# A nanobody against the helix and strands of a PC4 domain protein

The surface covered by this nanobody lies where a helix runs alongside beta strands, mixing hydrophobic side chains with charged ones. It belongs to a transcriptional coactivator p15 (PC4) C-terminal domain-containing protein from Amygdalobacter. Nothing here is tested at the bench: structures and effects on binding all come from computation.

Target sequence: MDTQTTSTNRRREPNETVKFVIKRHIAVLSEANSGWKRELNIVAWNDGPERYDIRDWNPEHKKMGRGIGLNENEVTALVKALSA

Starting nanobody: QVQLQESGGGLVQAGGSLRLSCAASGHTSDILIMGWFRQAPGKEREFVGAILWFIGSTSYADSVKDRFTISRDNAKNTVYLEMNNLKPEDTAVYYCAAAEKIYLRLDPASRYDYWGQGTQVTVSS

In silico complex, binder last:
């Protein structure tokens, strides 16, 4: 079983498996009673470039919820905004 | 604008431990990443590890993983490198570095805006 999952923003190819690799785990932001965690990771999708990614994951990291990817400038801006 | 000063280097026997400090001064509120690099004689400067300042998340080079620990003291604007189970191949000048942006890859030295002068660590066999 590979660790690939799909983005919920896709409008095409409903049966196509989305490949993903979690390159680096950074933090758990919250945990639900179900055991799912909202995490900040660095993820590469479908052999694409790495991005920061905030997303819900099941404990085995085999299933994912909706999330958002952030580039370096967006993460920098976010941290600076919260640190002000 | 930011000045970095390392301390805590010295001579230590193989298997021993040492803690390095890096004190930051000046416009330190702009620092988002602190990193440690090292340079052994005749070798290029190599990444040791880094810490995301506000989150505390750390990453390390494979050669030092499980032996070295980076921590921070925000009140003192200081990061530490705790080095355990030291080996002769850890002998190097250790440099502290800081960056004002968050990057996906923290190991390229070009990511870091400010650098300390370095502190010598010598591990005898």
């Amino acid at each position: 079983m590979d660790t690939q999952t799909t983005s919920t923003n896709r409008r095409r190819e409903p049966n196509e498996t989305v490949k993903f690799v979690i390159k680096r785990h950074i933090a758990v932001l919250s945990e639900a009673n179900s055991g799912w965690k909202r995490e900040l990771n660095i993820v590469a999708w479908n052999d694409g470039p790495e991005r920061y990614d905030i997303r819900d994951w099941n404990p085995e990291h085999k299933k994912m919820g909706r999330g958002i990817g952030l580039n370096e400038n967006e993460v920098t801006a976010l941290v600076k905004a919260l640190s002000a | 604008q930011v000045q970095l000063q390392e301390s805590g280097g010295g001579l230590v026997q193989a298997g021993g431990s040492l803690r390095l400090s890096c004190a930051a001064s000046g416009h330190t509120s702009d620092i988002l990443i602190m990193g440690w690099f090292r340079q052994a004689p005749g070798k290029e400067r190599e990444f040791v590890g880094a810490i995301l300042w506000f989150i505390g998340s750390t990453s390390y080079a494979d050669s030092v993983k499980d032996r070295f620990t980076i921590s921070r003291d925000n009140a003192k604007n200081t990061v530490y490198l705790e080095m355990n189970n030291l080996k002769p191949e850890d002998t190097a000048v250790y440099y502290c570095a800081a960056a004002e942006k968050i990057y996906l890859r923290l190991d390229p030295a070009s990511r870091y805006d400010y650098w300390g002068q370095g502190t010598q660590v010598t591990v005898s066999s």

Numbering is sequential along each chain, with no antibody scheme. Of the nanobody's three binding loops, CDR1 starts against V79 and K80 of the target's helix. CDR2 stretches from that helix to the target's strand residues R24 and I26, and CDR3 lies across both helix and strands. Each mutant is made from the best design so far and compared with it, and substitutions are always in the binder.

## CDR3 and CDR2 along the strands

Q: Binder L104, in CDR3, packs against the target's I42, E50, R51, Y52 and E72, and makes a backbone hydrogen bond with E72. What does L104I do?

A: Computed binding goes down, and the model cannot place the mutant with confidence. Isoleucine is as hydrophobic as leucine but branches closer to the backbone, a shape that may fit this site poorly.

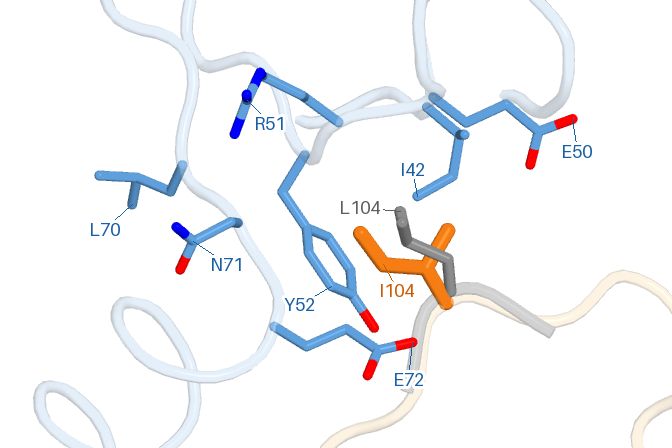
L104I among target I42, E50, R51, Y52 and E72, with the old side chain gray, the new one orange and target residues blue. In every panel, a dashed line is a polar contact in that particular model; the discussion ignores those that don't recur across predictions.

Q: S59 in CDR2 only grazes target R24, while Y103 in CDR3 rests on target E72 and makes a backbone hydrogen bond with target Y52. How do S59G and Y103K fare together?

A: The mutant is less likely to bind, by the model, and has no reliable pose. Glycine could loosen CDR2, or lysine could be a poor substitute for a flat ring; the two effects cannot be separated.

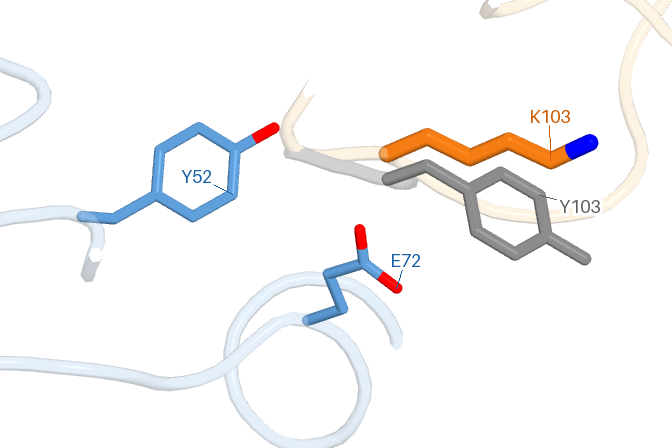
Y103K beside target Y52 and E72.

Q: Suppose the leucine lying between the target's I42, Y52 and E72 becomes histidine. What follows from L104H?

A: The predicted effect is negative, and the arrangement of the complex is uncertain. A compact, polar ring may be ill suited to the nonpolar surface that leucine covers.

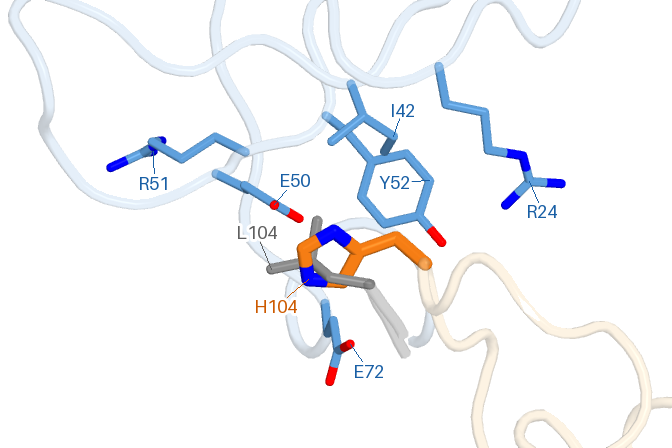
L104H with target R24, I42, E50, R51, Y52 and E72.

Q: In CDR2, I55 brushes target L40, and S57 hydrogen-bonds to target R24 while packing on I26. What about I55P with S57Q?

A: The pair is disfavored by the calculation, which yields no trustworthy pose. Proline may distort the loop, or glutamine may be too long for serine's place against the strand.

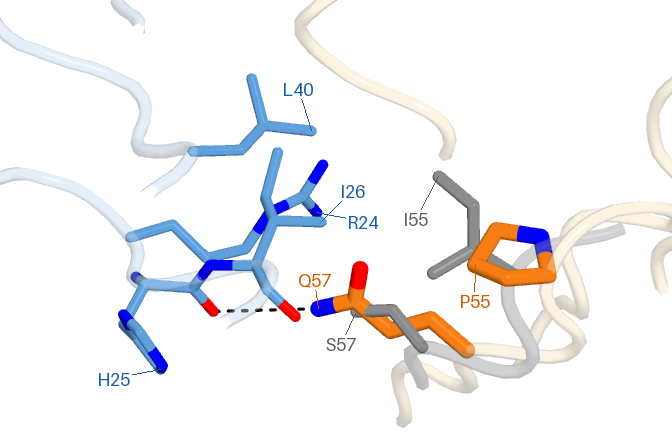
S57Q and I55P near target R24, H25, I26 and L40.

## The helix face and the edge of CDR2

Q: Binder I102 packs on target Y52 and V75, with a backbone hydrogen bond to T76. Its neighbor Y103 contacts target Y52 and E72. What happens with I102N and Y103F?

A: Predicted binding is essentially unchanged, so neither is adopted. The backbone bonds survive, but N102 stops packing on target Y52 and F103 on target E72. Elsewhere, binder R111 forms a salt bridge with target E72, binder L106 reaches target R24, and binder S57 trades its bond to R24 for one to the target's I26 backbone. These gains may offset the losses.

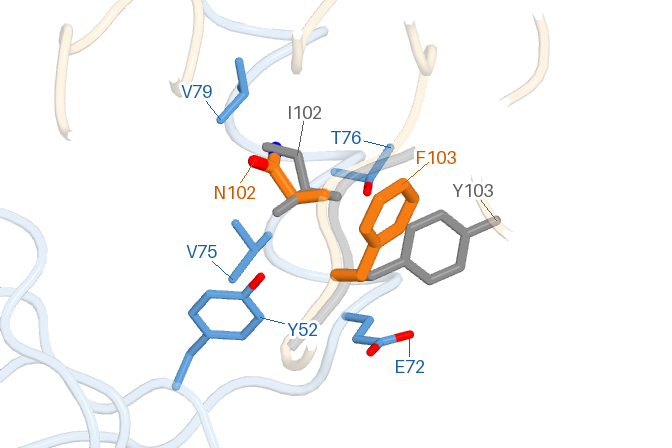
I102N and Y103F with target Y52, E72, V75, T76 and V79.

Q: K101 in CDR3 makes only glancing contact with the target's N73 and T76. How does the model treat K101L?

A: Computed binding goes down sharply, and no convincing pose remains. Such faint contacts do not explain so large a drop. Perhaps the positive charge matters near the target's acidic E72.

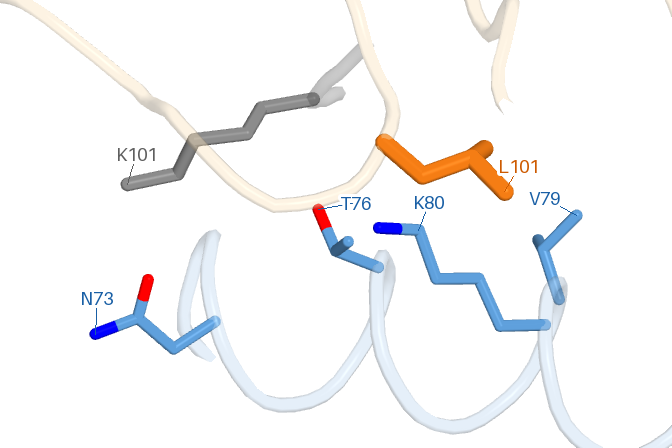
K101L, laid onto the earlier design's pose, near target N73, T76, V79 and K80.

Q: Binder S59 hardly reaches target R24. What comes of adding a methyl group with S59T?

A: The predicted effect is about neutral, and serine stays. Threonine does pack against R24, but a small contact at the edge of the interface seems to be worth little.

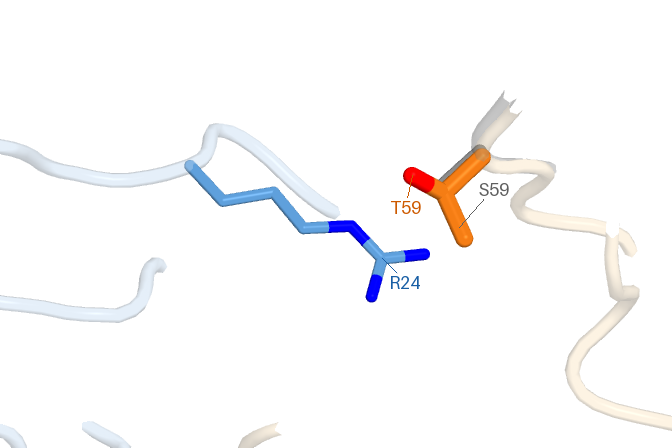
S59T next to target R24.

Q: What if I102G removes the side chain that rests on target Y52 and V75?

A: Predicted binding is reduced, with no dependable pose. Glycine leaves nothing to fill the space between strand and helix, and it probably makes the loop more flexible too.

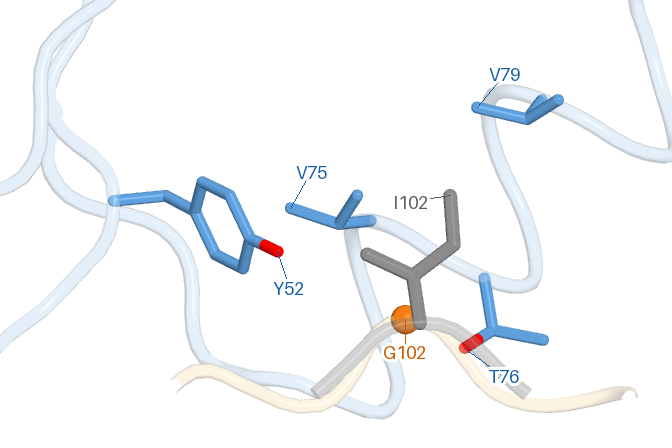
I102G with target Y52, V75, T76 and V79.

Q: And if the same isoleucine, against target Y52, V75 and T76, becomes its isomer through I102L?

A: This mutant is more likely to bind, by the model, and becomes the best design so far. L102 keeps the old contacts, extends to target V79 and adds a backbone hydrogen bond with target Y52. Next door, binder K101 now packs on target E72 and forms a salt bridge with it. Branching farther from the backbone probably lets leucine reach along the helix and settle the loop.

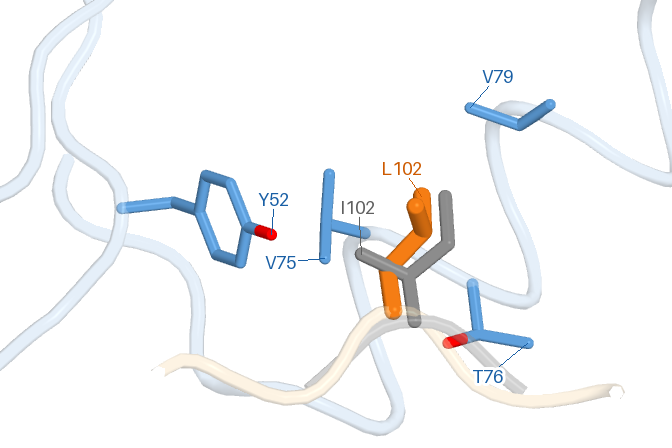
I102L with target Y52, V75, T76 and V79.

## Around target R24 and Y52

Q: F54 in CDR2 lies on the target's V79 and S83, and L104 still touches target I42, E50, R51, Y52 and E72. What do F54Y and L104Y do together?

A: Predicted binding is improved, and both are carried forward with I102L. Y54 keeps phenylalanine's contacts. Y104 gives up target I42, retains the rest, and adds packing on N71, a backbone hydrogen bond with R24 and a hydrogen bond to the E72 backbone. Binder L106 also meets target R24, while binder S57 shifts its bond from R24 to the I26 backbone. A large ring with a hydroxyl plausibly suits the partly polar site at 104, though neither substitution is tested alone.

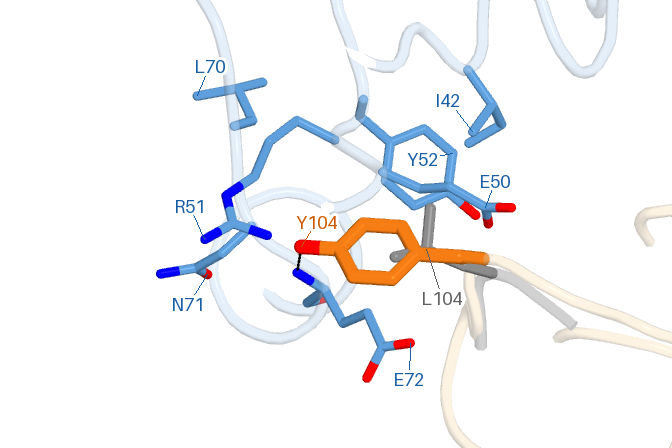
L104Y among target I42, E50, R51, Y52, N71 and E72.

Q: L106 in CDR3 now leans on target R24. What is the result of placing a negative charge there with L106E?

A: The mutant is strongly disfavored by the calculation and cannot be positioned reliably. Opposite charges do not guarantee a salt bridge. Leucine may be covering the nonpolar stem of the arginine, where a carboxylate would be costly to bury.

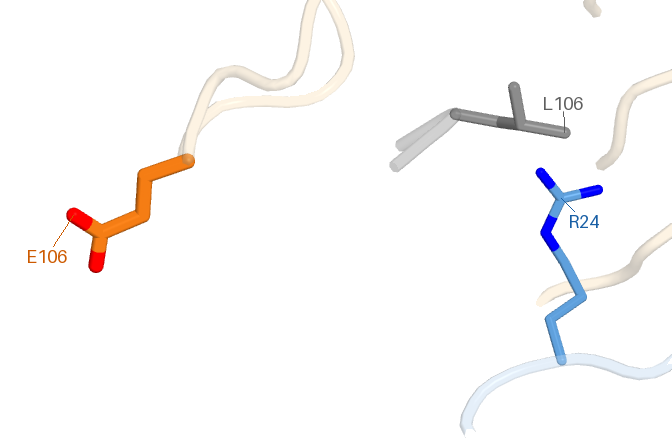
L106E, laid onto the earlier design's pose, beside target R24.

Q: Binder L52, in CDR2, lightly touches target R24 and I26. Binder Y104 bonds with target R24 and E72 and packs around Y52. How does L52N fare with the reversal Y104L?

A: The predicted effect is strongly negative. N52 has no stable target contact, L104 returns to its original contacts, and binder S57 loses its bond to the target's I26 backbone. Losing tyrosine's hydrogen bonds may contribute. Since earlier designs accommodate L104, asparagine may also be unsettling CDR2.

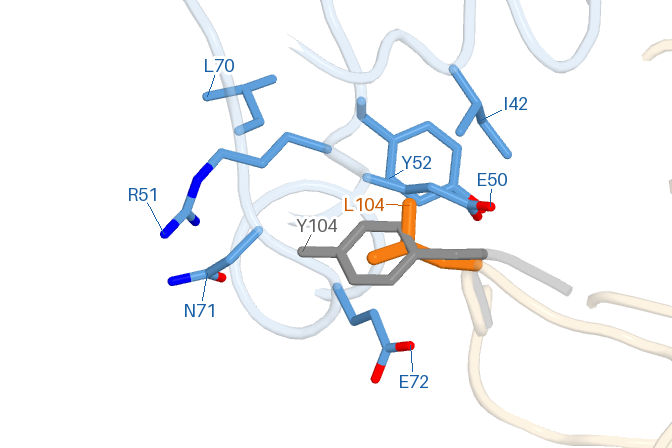
Y104L among target I42, E50, R51, Y52, N71 and E72.

## The helix and the loops that flank it

Q: Binder L102 covers target Y52, V75 and V79, with backbone bonds to Y52 and T76. What does L102S do?

A: Computed binding goes down. Serine holds on to only V75 and the T76 bond, and binder K101 loses its salt bridge to target E72 and its hydrogen bond to N73. New packing elsewhere, including binder L32 on target V79, evidently does not compensate. As with glycine, the side chain seems too small to seat the loop.

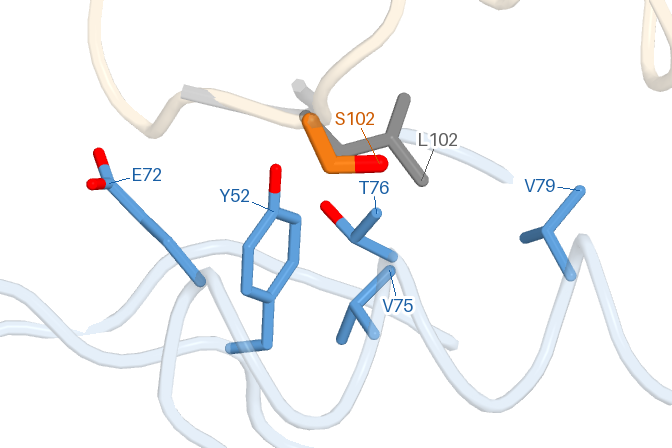
L102S with target Y52, E72, V75, T76 and V79.

Q: Binder S57 packs on target I26 and bonds to its backbone, while binder Y103 contacts target Y52 and E72. What if both become arginine, through S57R and Y103R?

A: The mutant is far less likely to bind, by the model, and its placement is unresolved. R57 could crowd the strand or repel target R24, and R103 removes an aromatic ring. Either might be responsible.

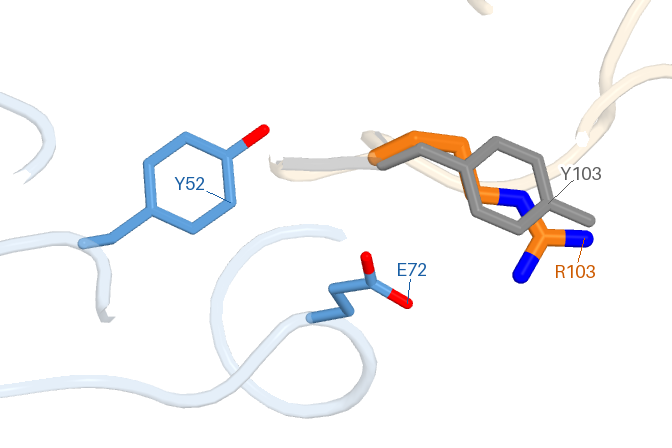
Y103R beside target Y52 and E72.

Q: L32 in CDR1 currently packs on the target's T76 and K80. What is the effect of L32Q?

A: It is favored by the calculation and joins the best design so far. Q32 touches T76 but no longer K80, so the contacts do not account for the gain. A polar side chain may simply be more comfortable at this rim.

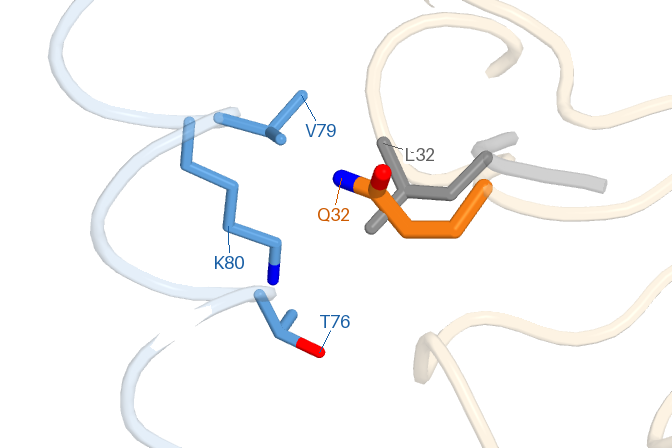
L32Q near target T76, V79 and K80.

Q: Its neighbor I33 has no consistent contact with the target. What about I33V?

A: Predicted binding stays about level, and isoleucine is kept. Valine makes no steady contact either. Binder Y104 loses its backbone bond with target R24, and binder R105 its packing on target E50, apparently at little cost.

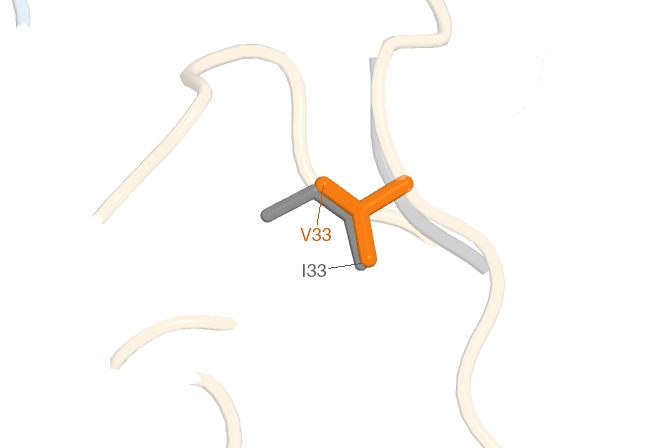
I33V, with no target residue close enough to be drawn.

Q: E100 in CDR3 just skims target T76. How does E100L turn out?

A: Predicted binding is reduced. Leucine only grazes target T76 and K80. Although binder Y104 gains packing on target I42, binder K101 loses its salt bridge with target E72, and binder L102 its packing on target Y52. Glutamate may therefore help hold the loop in shape.

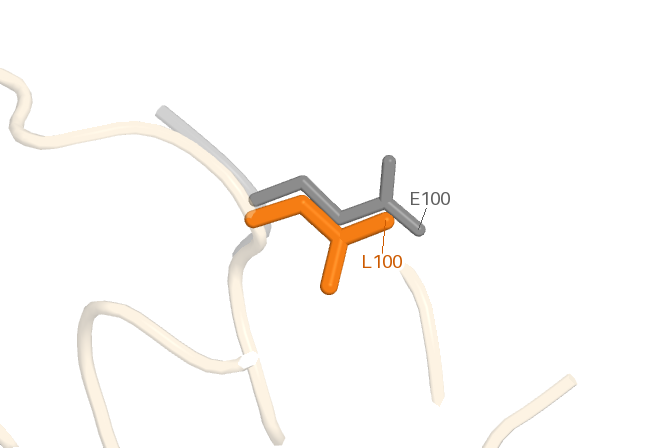
E100L, with no target residue near enough to be shown.

Q: Binder K101 packs on target E72, forms a salt bridge with it and hydrogen-bonds to N73. What happens with K101Y?

A: Computed binding goes down steeply, leaving no credible pose. Tyrosine cannot pair its side chain with E72 as a charged lysine does. Together with K101L, this suggests a need for a flexible, positive residue here.

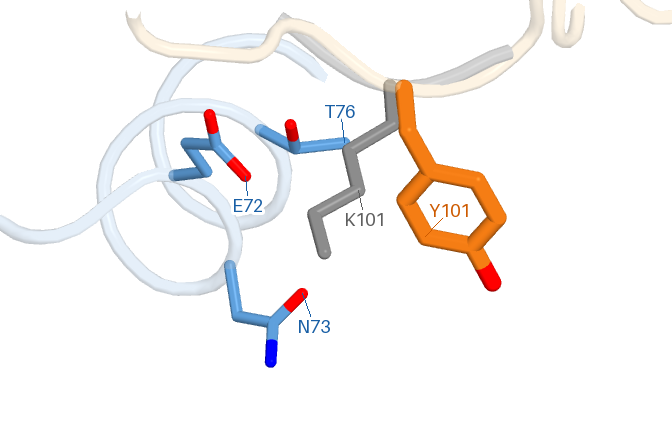
K101Y, laid onto the earlier design's pose, near target E72, N73 and T76.

## What this target wants from a binder

The best design overall carries L32Q, F54Y, I102L and L104Y. Its predicted binding is much improved over the start, although the modelled interface is only moderately confident.

Final nanobody: QVQLQESGGGLVQAGGSLRLSCAASGHTSDIQIMGWFRQAPGKEREFVGAILWYIGSTSYADSVKDRFTISRDNAKNTVYLEMNNLKPEDTAVYYCAAAEKLYYRLDPASRYDYWGQGTQVTVSS

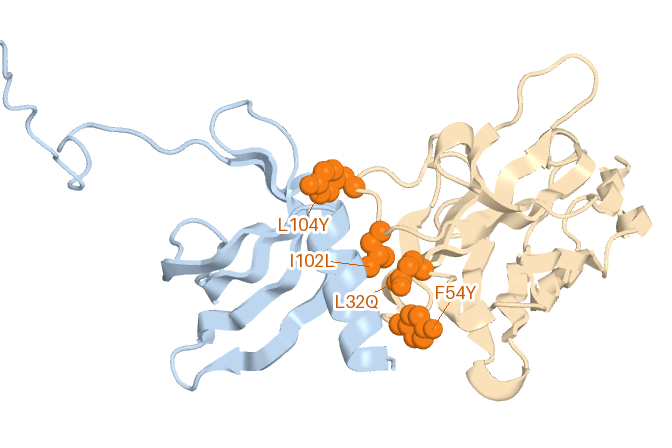
The whole final complex, with the target pale blue, the binder pale orange and side chains that differ from the start as orange spheres.

The predictions favor an interface carried by binder residues 101 to 106 in CDR3. They favor lysine at 101 to pair with target E72, and leucine at 102 to span target Y52, V75 and V79. An aromatic ring at 103 appears suitable, as does leucine at 106 against target R24. Tyrosine is preferred at 104, with the caveat that it arrives together with tyrosine at 54, which lies on target V79 and S83. Around this core, the calculations favor glutamine at binder position 32 and are consistent with keeping leucine at 52, a small serine at 57 and glutamate at 100.

They argue against glycine or serine at 102, isoleucine or histidine at 104, uncharged replacements at 101, and leucine at 100. They also discourage adding a charge merely because an opposite one is nearby: glutamate at 106 is disfavored alone, and lysine and arginine at 103 are each disfavored as part of a pair.